How does a protein grip a surface where oily side chains sit among charges of both signs? The target here, an SDR family NAD(P)-dependent oxidoreductase from Apatococcus, presents such a site, with leucines and arginines on its helices and a cluster of acidic and basic residues in its loops. A binder has to cover the nonpolar parts without leaving charges buried and unpaired. All the structures and binding effects that follow are computed predictions, not measurements.

The target sequence is: MSDERVWVVTDATRSLAVAFVRRLLLDEANYVFATVPSLSTDLTAPLRRLQRRYLEKGDDRLQLIHLDTDSHVSIRAAAATIEQLKPGGVDYVINNNGAAARAHP

The starting binder, a nanobody, is: QVQLVESGGGLVQPGGSLRLSCAASGSDLRILFAGWYRQAPGEQRESVASMLLDDLIIYADSVKGRFTISRDNAKNTVALQMNSLKPEDTAVYYCHARMSSGGRTHRYWGQGTQVTVSS

Folding the sequences together gives this model.
């Protein structure tokens, strides 16, 4: 896959966000960063099950990222991680209400 | 040309240990994240261990507590320490990684290394 579309889905532990992430992954062109306020809670379990299912096939297109929107350090760390994996940038950002927006100027 | 190269496989007694290593061959490559997979004859390839961005490591239930995945960013290598080996661990083990080169990333499979656990 040469041209993956990069999605950031914020606050992705909510049930509608999980469903949207699941649907995005059905299209092999989509690479998804799912942000969560804490990586160590049971709230991430649906995303982790989905991630594991794809990883079993060698498919790494779902990545969970810690993001505390009230923390400058967390925001910078999340951005650095995304840039390292996808230096071409982010195509779409989905906020916690599911609205899609293009991520370019 | 990009290749992932596994090493460290072999024949070992039950209860023994092996350490697998995976290195990227090629200039200016970075392993962004990686996993180990295995395939026994007549079976589907299965995930053994994956190292994620957030320091989370996911192990298959059958290897938890016995296998440890680790990464050396300076050497651009990933390793799998396999302890308390059992006959059911017998398989070809593959390194699988997403690697960055020149602003693009791709997923690569290694050639595989045989691990045989037999008394």
């Amino acid at each position: 896959m040469s041209d993956e579309r990069v999605w950031v889905v914020t606050d992705a532990t909510r049930s509608l966000a999980v469903a949207f992430v699941r649907r995005l992954l059905l299209d092999e062109a989509n690479y998804v960063f799912a942000t969560v306020p804490s990586l160590s809670t049971d709230l991430t379990a649906p995303l982790r099950r989905l991630q594991r299912r794809y990883l079993e096939k060698g498919d790494d297109r779902l990545q969970l990222i810690h993001l505390d929107t009230d923390s400058h350090v967390s925001i910078r760390a999340a951005a650095a991680t995304i840039e390292q994996l996808k230096p071409g940038g982010v195509d779409y950002v989905i906020n916690n209400n599911g609205a899609a927006a293009r991520a370019h100027p | 040309q990009v290749q992932l190269v596994e090493s460290g496989g072999g024949l070992v007694q039950p209860g023994g240990s092996l350490r697998l290593s995976c290195a990227a061959s090629g200039s200016d490559l970075r392993i962004l994240f990686a996993g180990w997979y295995r395939q026994a004859p007549g079976e589907q390839r299965e995930s053994v261990a994956s190292m994620l961005l957030d320091d989370l490591i996911i192990y298959a239930d059958s290897v938890k507590g016995r296998f440890t995945i680790s990464r050396d960013n300076a050497k651009n290598t990933v390793a799998l320490q396999m302890n308390s080996l059992k006959p059911e661990d017998t398989a070809v083990y593959y390194c699988h990684a997403r690697m960055s080169s020149g602003g693009r990333t791709h997923r690569y499979w290694g050639q595989g290394t045989q691990v045989t656990v037999s008394s």

Residues are numbered sequentially along each chain, not by an antibody scheme. CDR1, CDR2 and CDR3 are the nanobody's variable loops, and each mutant is made from, and compared with, the best design so far.

What happens with glutamate in place of the binder's Arg107, in CDR3? The mutation is predicted to weaken binding greatly. Arg107 forms salt bridges with the target's Asp59 and Asp60, though it also lies near the target's Arg61. The mutant has no reliable docked position, probably because glutamate turns attraction to two acids into repulsion.

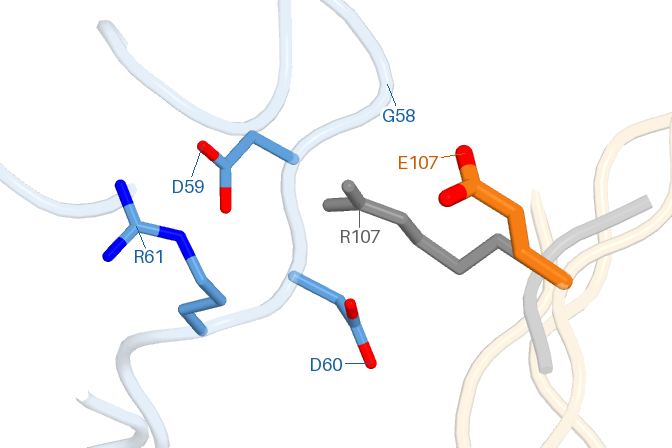
Glutamate in place of Arg107, laid onto the earlier design's pose near target Asp59, Asp60 and Arg61, with the old side chain gray, the new one orange and target residues blue. Only one of the repeated predictions is pictured each time, with dashes for its possible hydrogen bonds; the text goes by what most predictions agree on, which may be fewer bonds.

How does arginine in place of Ser50, in the binder's CDR2, fare? It is predicted to weaken binding sharply. The serine only grazes the target's Leu55, and with arginine the model cannot place the binder with confidence. A long, charged side chain may not fit where a small one sat.

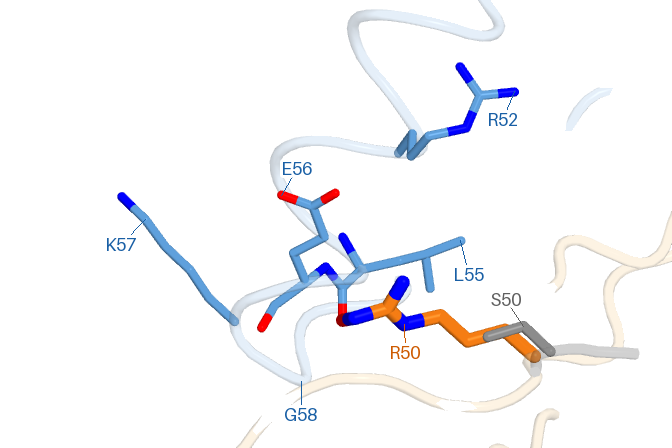
Arginine in place of Ser50, with target Arg52, Leu55 and Glu56.

What about lysine in place of the binder's Leu52, also in CDR2? A large weakening of binding is predicted. Leu52 rests against the target's Gln51 and Leu55, while the mutant's pose is uncertain. Lysine presumably spoils a nonpolar contact by bringing in a charge that prefers water.

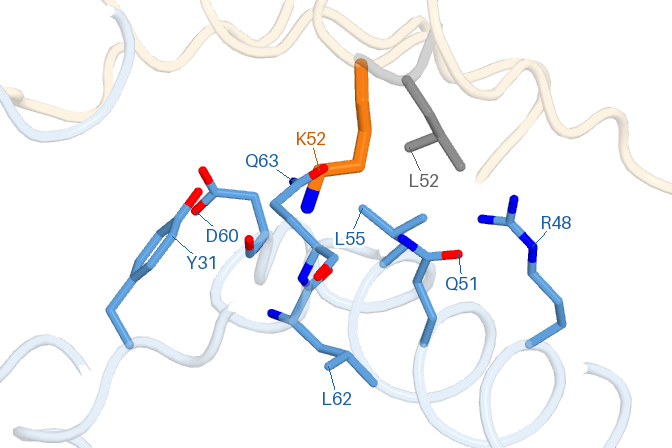
Lysine in place of Leu52, laid onto the earlier design's pose near target Gln51 and Leu55.

What if the binder has lysine in place of both Leu53 in CDR2 and Arg98 in CDR3? The pair is predicted to weaken binding greatly. Leu53 lies against the target's Gln63 and Leu85. Arg98 forms salt bridges with the target's Glu4 and Asp60 and leans on its Tyr31. Lysine lacks both leucine's oily tip and arginine's flat, hydrogen-bonding end, so either mutation could explain why no dependable complex emerges.

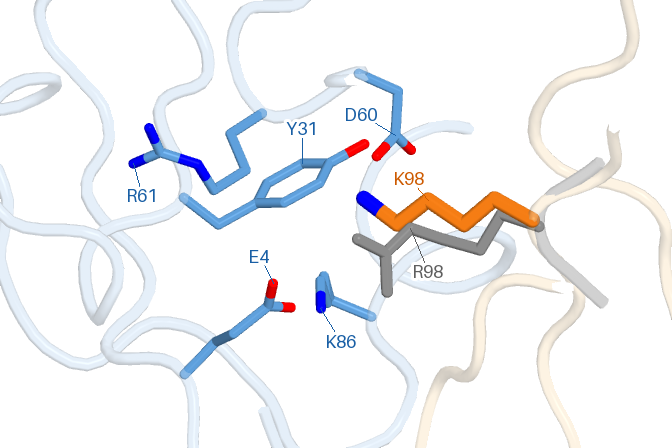
Lysine in place of Arg98, laid onto the earlier design's pose near target Glu4, Tyr31 and Asp60.

How does the binder respond to arginine in place of Leu52? This is predicted to weaken binding. Leucine's contacts with the target's Gln51 and Leu55 give way to an uncertain pose. As with lysine, a charged group seems a poor substitute for hydrocarbon here.

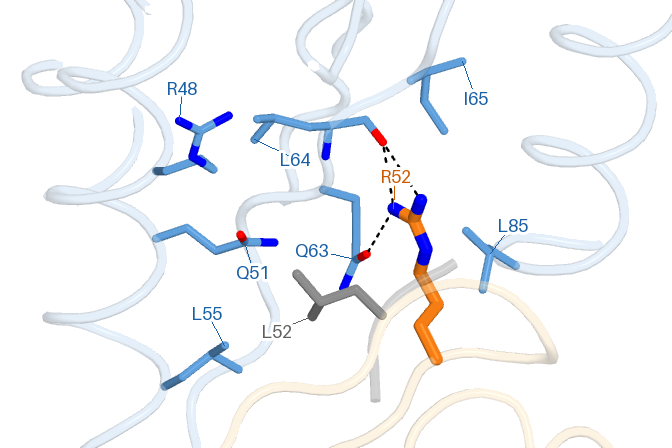
Arginine in place of Leu52, with target Arg48, Gln51 and Leu55.

And serine in place of the binder's Leu52? It too is predicted to weaken binding, and again the docking is unreliable. Serine is uncharged, so charge cannot be the whole story. All three replacements remove the branched, nonpolar side chain that covers the target's Leu55, which is the likely common cause.

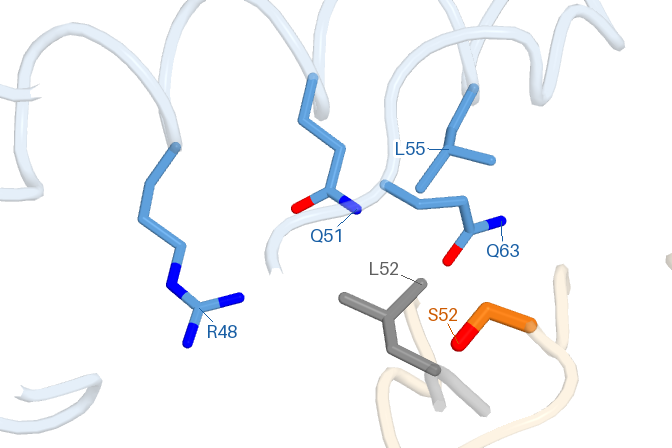
Serine in place of Leu52, with target Gln51 and Leu55.

What comes of leucine in place of His96 together with lysine in place of Arg98, both in the binder's CDR3? The mutant is predicted to weaken binding severely. His96 sits against the target's Gly58 and hydrogen-bonds to its backbone, which a leucine side chain cannot do. Lysine may also bridge the target's Glu4 and Asp60 less well than arginine. No trustworthy pose results, and the two effects cannot be separated.

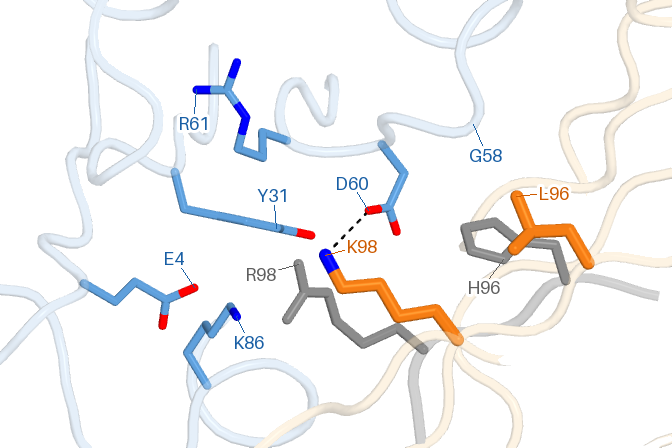
Leucine in place of His96 and lysine in place of Arg98, with target Glu4, Tyr31, Gly58 and Asp60.

What does phenylalanine in place of Leu56, in the binder's CDR2, do? It is predicted to strengthen binding greatly, and this mutant becomes the best design so far. Both side chains lie against the target's Arg48, but an aromatic face can attract arginine's positive charge, a plausible source of the gain. Elsewhere, the binder's Thr105 gains a hydrogen bond to the target's Lys86 and its Arg107 settles against the target's Asp59, while its Ser47 leaves the target's Glu56.

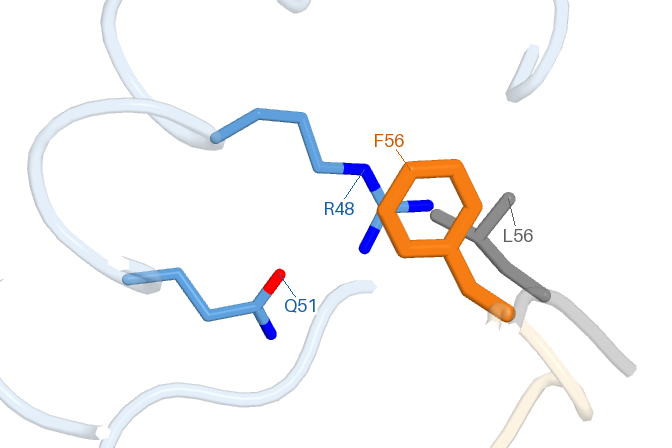
Phenylalanine in place of Leu56, with target Arg48 and Gln51.

With Phe56 carried forward, what is the effect of glycine in place of the binder's Ser50? The mutation is predicted to weaken binding. Serine's light touch on the target's Leu55 disappears, as does a hydrogen bond from the binder's Arg107 to the backbone of the target's Gly58. So faint a contact explains little. Given the arginine result, serine may be small enough to fit while holding the chain more firmly than glycine.

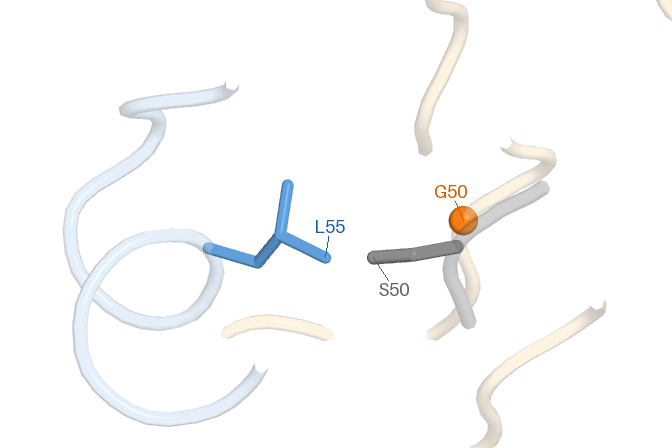
Glycine in place of Ser50, with target Leu55.

How does the binder do with glycine in place of Leu32 in CDR1 and serine in place of Arg104 in CDR3? The pair is predicted to strengthen binding, and both mutations join the best design so far. Leu32 lies against the target's Leu85 and makes a backbone hydrogen bond to its Gln63, whereas glycine just brushes Leu85. Arg104 scarcely reaches the target's Ser2 and Asp3, and serine makes no lasting contact.

The gains appear elsewhere: the binder's Ile31, Leu53 and Arg98 now meet the target's Gln84, Thr81 and Leu85, respectively, although the binder's Arg107 no longer presses on the target's Asp59. Removing bulk may let the neighbors settle closer, but neither mutation can be credited alone.

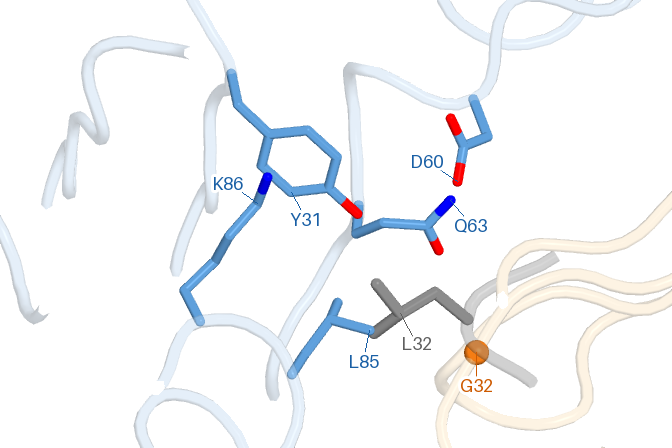
Glycine in place of Leu32, with target Gln63 and Leu85.

What follows from serine in place of Leu53 and asparagine in place of Asp54, in the binder's CDR2? Together they are predicted to weaken binding greatly. Leu53 at this stage touches the target's Phe33, Gln63, Ile65, Thr81 and Leu85, while serine offers only a hydrogen bond to Gln63. Asparagine gives up Asp54's salt bridge with the target's Arg48 and merely skims its Leu39 and Leu64. The binder's Arg98 and Thr105 also lose hold of the target's Leu85. Uncovering this largely nonpolar patch looks costly, though the two mutations are not tested apart.

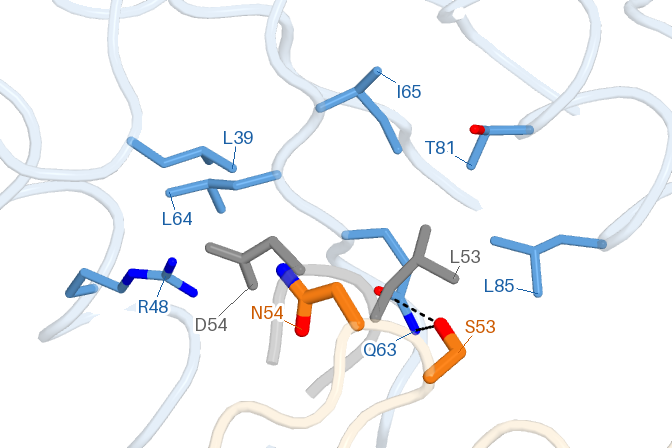
Serine in place of Leu53 and asparagine in place of Asp54, with target Arg48, Gln63, Ile65, Thr81 and Leu85.

What about proline in place of the binder's Gly32, with tryptophan in place of its Tyr59 in CDR2? The prediction is a large weakening of binding. Proline makes fuller contact with the target's Leu85, and tryptophan keeps tyrosine's backbone hydrogen bond to the target's Arg52. However, the binder's Ile31 loses the target's Gln84, and its Leu53 loses the target's Phe33 and Gln63. A rigid proline may displace these neighbors, although the bulky tryptophan could also contribute.

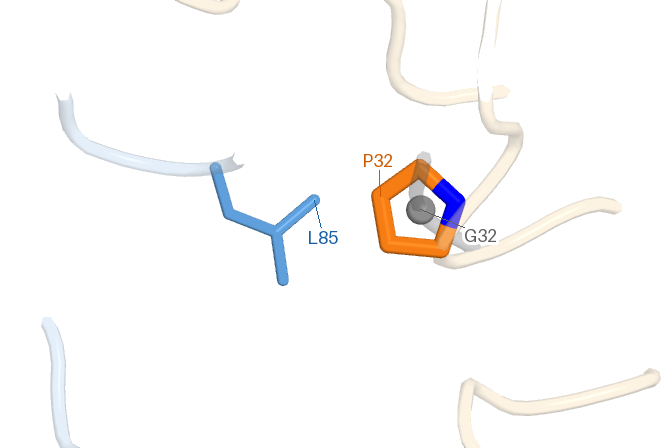
Proline in place of Gly32, with target Leu85.

Suppose the binder has phenylalanine in place of Gly32 and leucine in place of Phe56: what then? This mutant is predicted to weaken binding. Phe32 reaches the target's Gln84 and Leu85, and the binder's Arg30 gains a hydrogen bond to that glutamine. Yet the binder's Ile31 loses the same glutamine, and its Leu53 loses the target's Phe33 and Ile65. Leu56 still touches the target's Arg48, but it undoes a mutation that helped by itself, so the loss need not come from position 32.

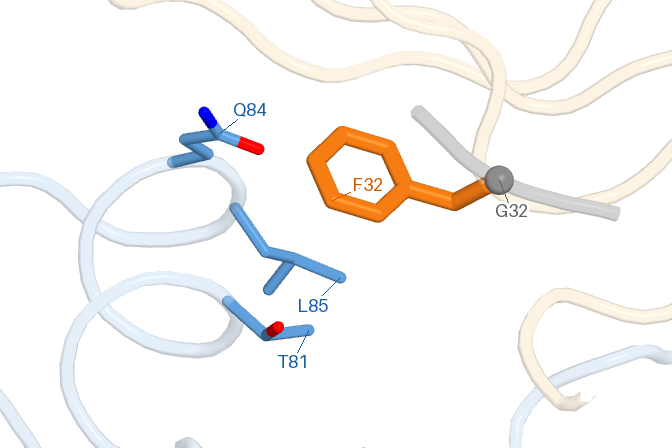
Phenylalanine in place of Gly32, with target Thr81, Gln84 and Leu85.

What happens with tyrosine in place of the binder's Asp54? It is predicted to strengthen binding, and Tyr54 is kept in the best design so far. The salt bridge with the target's Arg48 goes, but the ring lies against the target's Leu39 and Ile65, and the tyrosine hydrogen-bonds to the backbone of its His66. The binder's Asp61 gains a salt bridge with the target's Arg52, while its Leu53 gives up the target's Phe33 and Ile65 and a backbone hydrogen bond to Gln63. Covering nonpolar surface, which the smaller asparagine hardly reached, seems worth more here than the original ion pair.

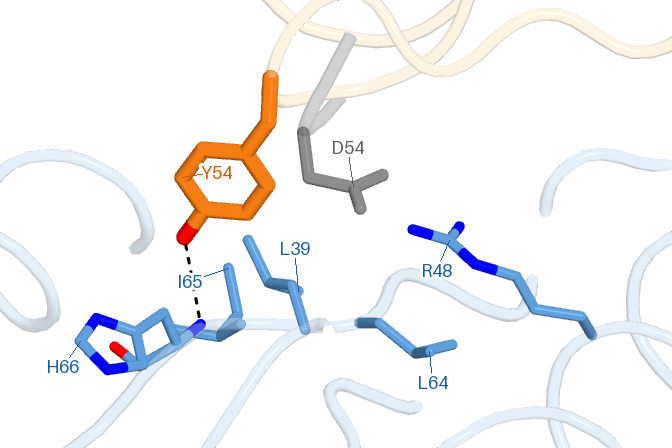
Tyrosine in place of Asp54, with target Leu39, Arg48, Ile65 and His66.

How do phenylalanine in place of Gly32 and tyrosine in place of Phe33 fare together in the binder's CDR1? They are predicted to weaken binding. Tyr33 keeps the old ring's contacts with the target's Leu55 and Asp60, Phe32 meets the target's Gln84 and Leu85, and the binder's Tyr54 adds contact with the target's His66. Against that, the binder's Ile31 loses the target's Leu85, and its Tyr59 and Asp61 both let go of the target's Arg52. Bulk at position 32 may again be shifting the binder, but the added hydroxyl at 33 cannot be ruled out.

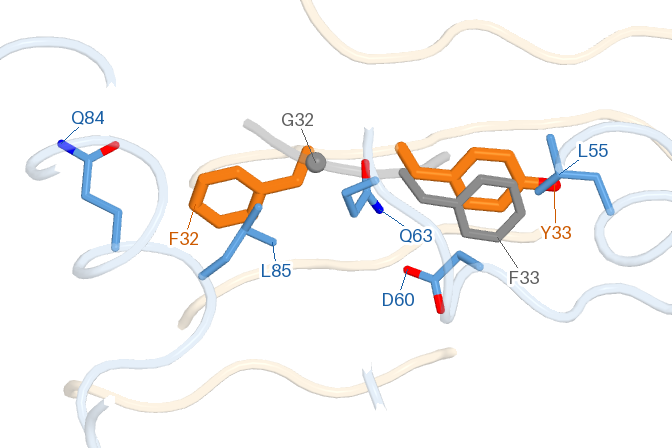
Phenylalanine in place of Gly32 and tyrosine in place of Phe33, with target Leu55, Asp60, Gln84 and Leu85.

What does arginine in place of Leu52 do now that the binder carries Tyr54 and Phe56? It is predicted to weaken binding greatly. Leucine still lies against the target's Gln51 and Leu55, and the mutant again has no reliable placement. The nearby aromatic rings apparently cannot make up for losing this nonpolar contact.

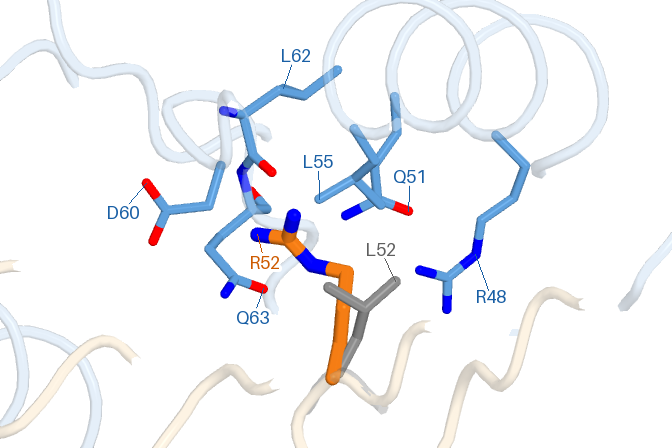
Arginine in place of Leu52, laid onto the earlier design's pose near target Arg48, Gln51 and Leu55.

What results from asparagine in place of Ile31 in the binder's CDR1, with tyrosine in place of its Arg107? The combination is predicted to weaken binding. Asparagine hydrogen-bonds to the target's Gln84 but lacks isoleucine's contact with the target's Leu85. Tyrosine trades salt bridges with the target's Asp59 and Asp60 for hydrogen bonds, and the binder's Thr105 loses its hydrogen bond to the backbone of the target's Leu85. Either mutation could be responsible, though the glutamate result also suggests that position 107 wants a positive charge.

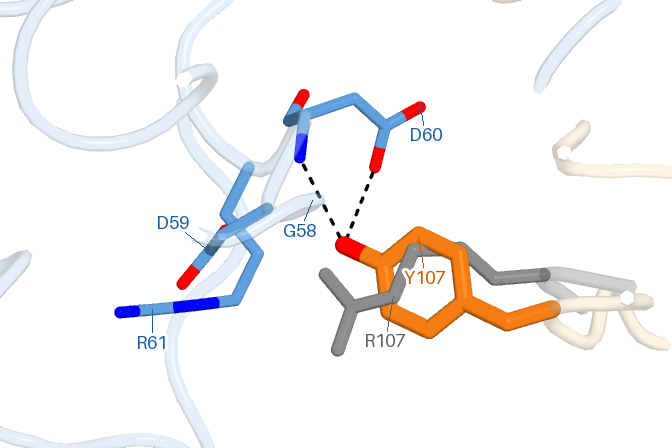
Tyrosine in place of Arg107, with target Asp59, Asp60 and Arg61.

The best design overall carries Gly32, Tyr54, Phe56 and Ser104. Its interface is modelled with confidence, and it is predicted to bind far more strongly than the starting nanobody.

Its sequence is: QVQLVESGGGLVQPGGSLRLSCAASGSDLRIGFAGWYRQAPGEQRESVASMLLYDFIIYADSVKGRFTISRDNAKNTVALQMNSLKPEDTAVYYCHARMSSGGSTHRYWGQGTQVTVSS

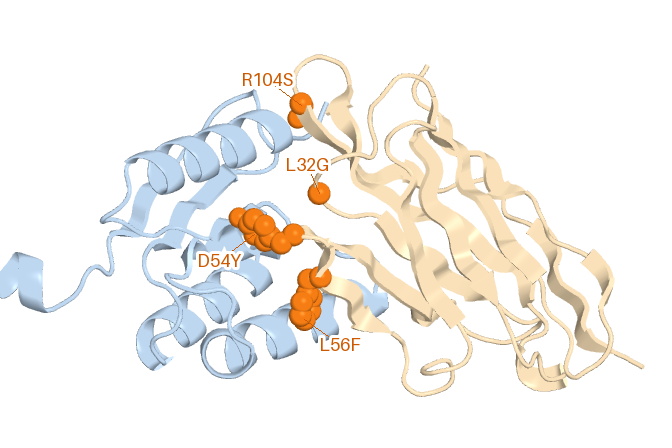
The whole final complex, with the target pale blue, the binder pale orange and the side chains that differ from the start as orange spheres.

What, then, does this target want? The predictions favor nonpolar cover for its exposed leucines: the binder's Leu52 and Phe33 on the target's Leu55, and the binder's Ile31 and Leu53 on the target's Leu85. They favor aromatic rings in CDR2, with Phe56 against the target's Arg48 and Tyr54 across the target's Leu39 and Ile65. At the target's acidic residues they favor positive charge, with the binder's Arg107 pairing with Asp59 and Asp60 and its Arg98 with Glu4 and Asp60, while the binder's His96 holds the backbone of the target's Gly58.

The predictions argue against a charged or small polar side chain at binder position 52, an acid at 107, and arginine or glycine in place of Ser50. Less firmly, because the evidence comes from paired mutations, they favor keeping Ile31, Leu53, His96 and Arg98, and avoiding a bulky or rigid residue at position 32.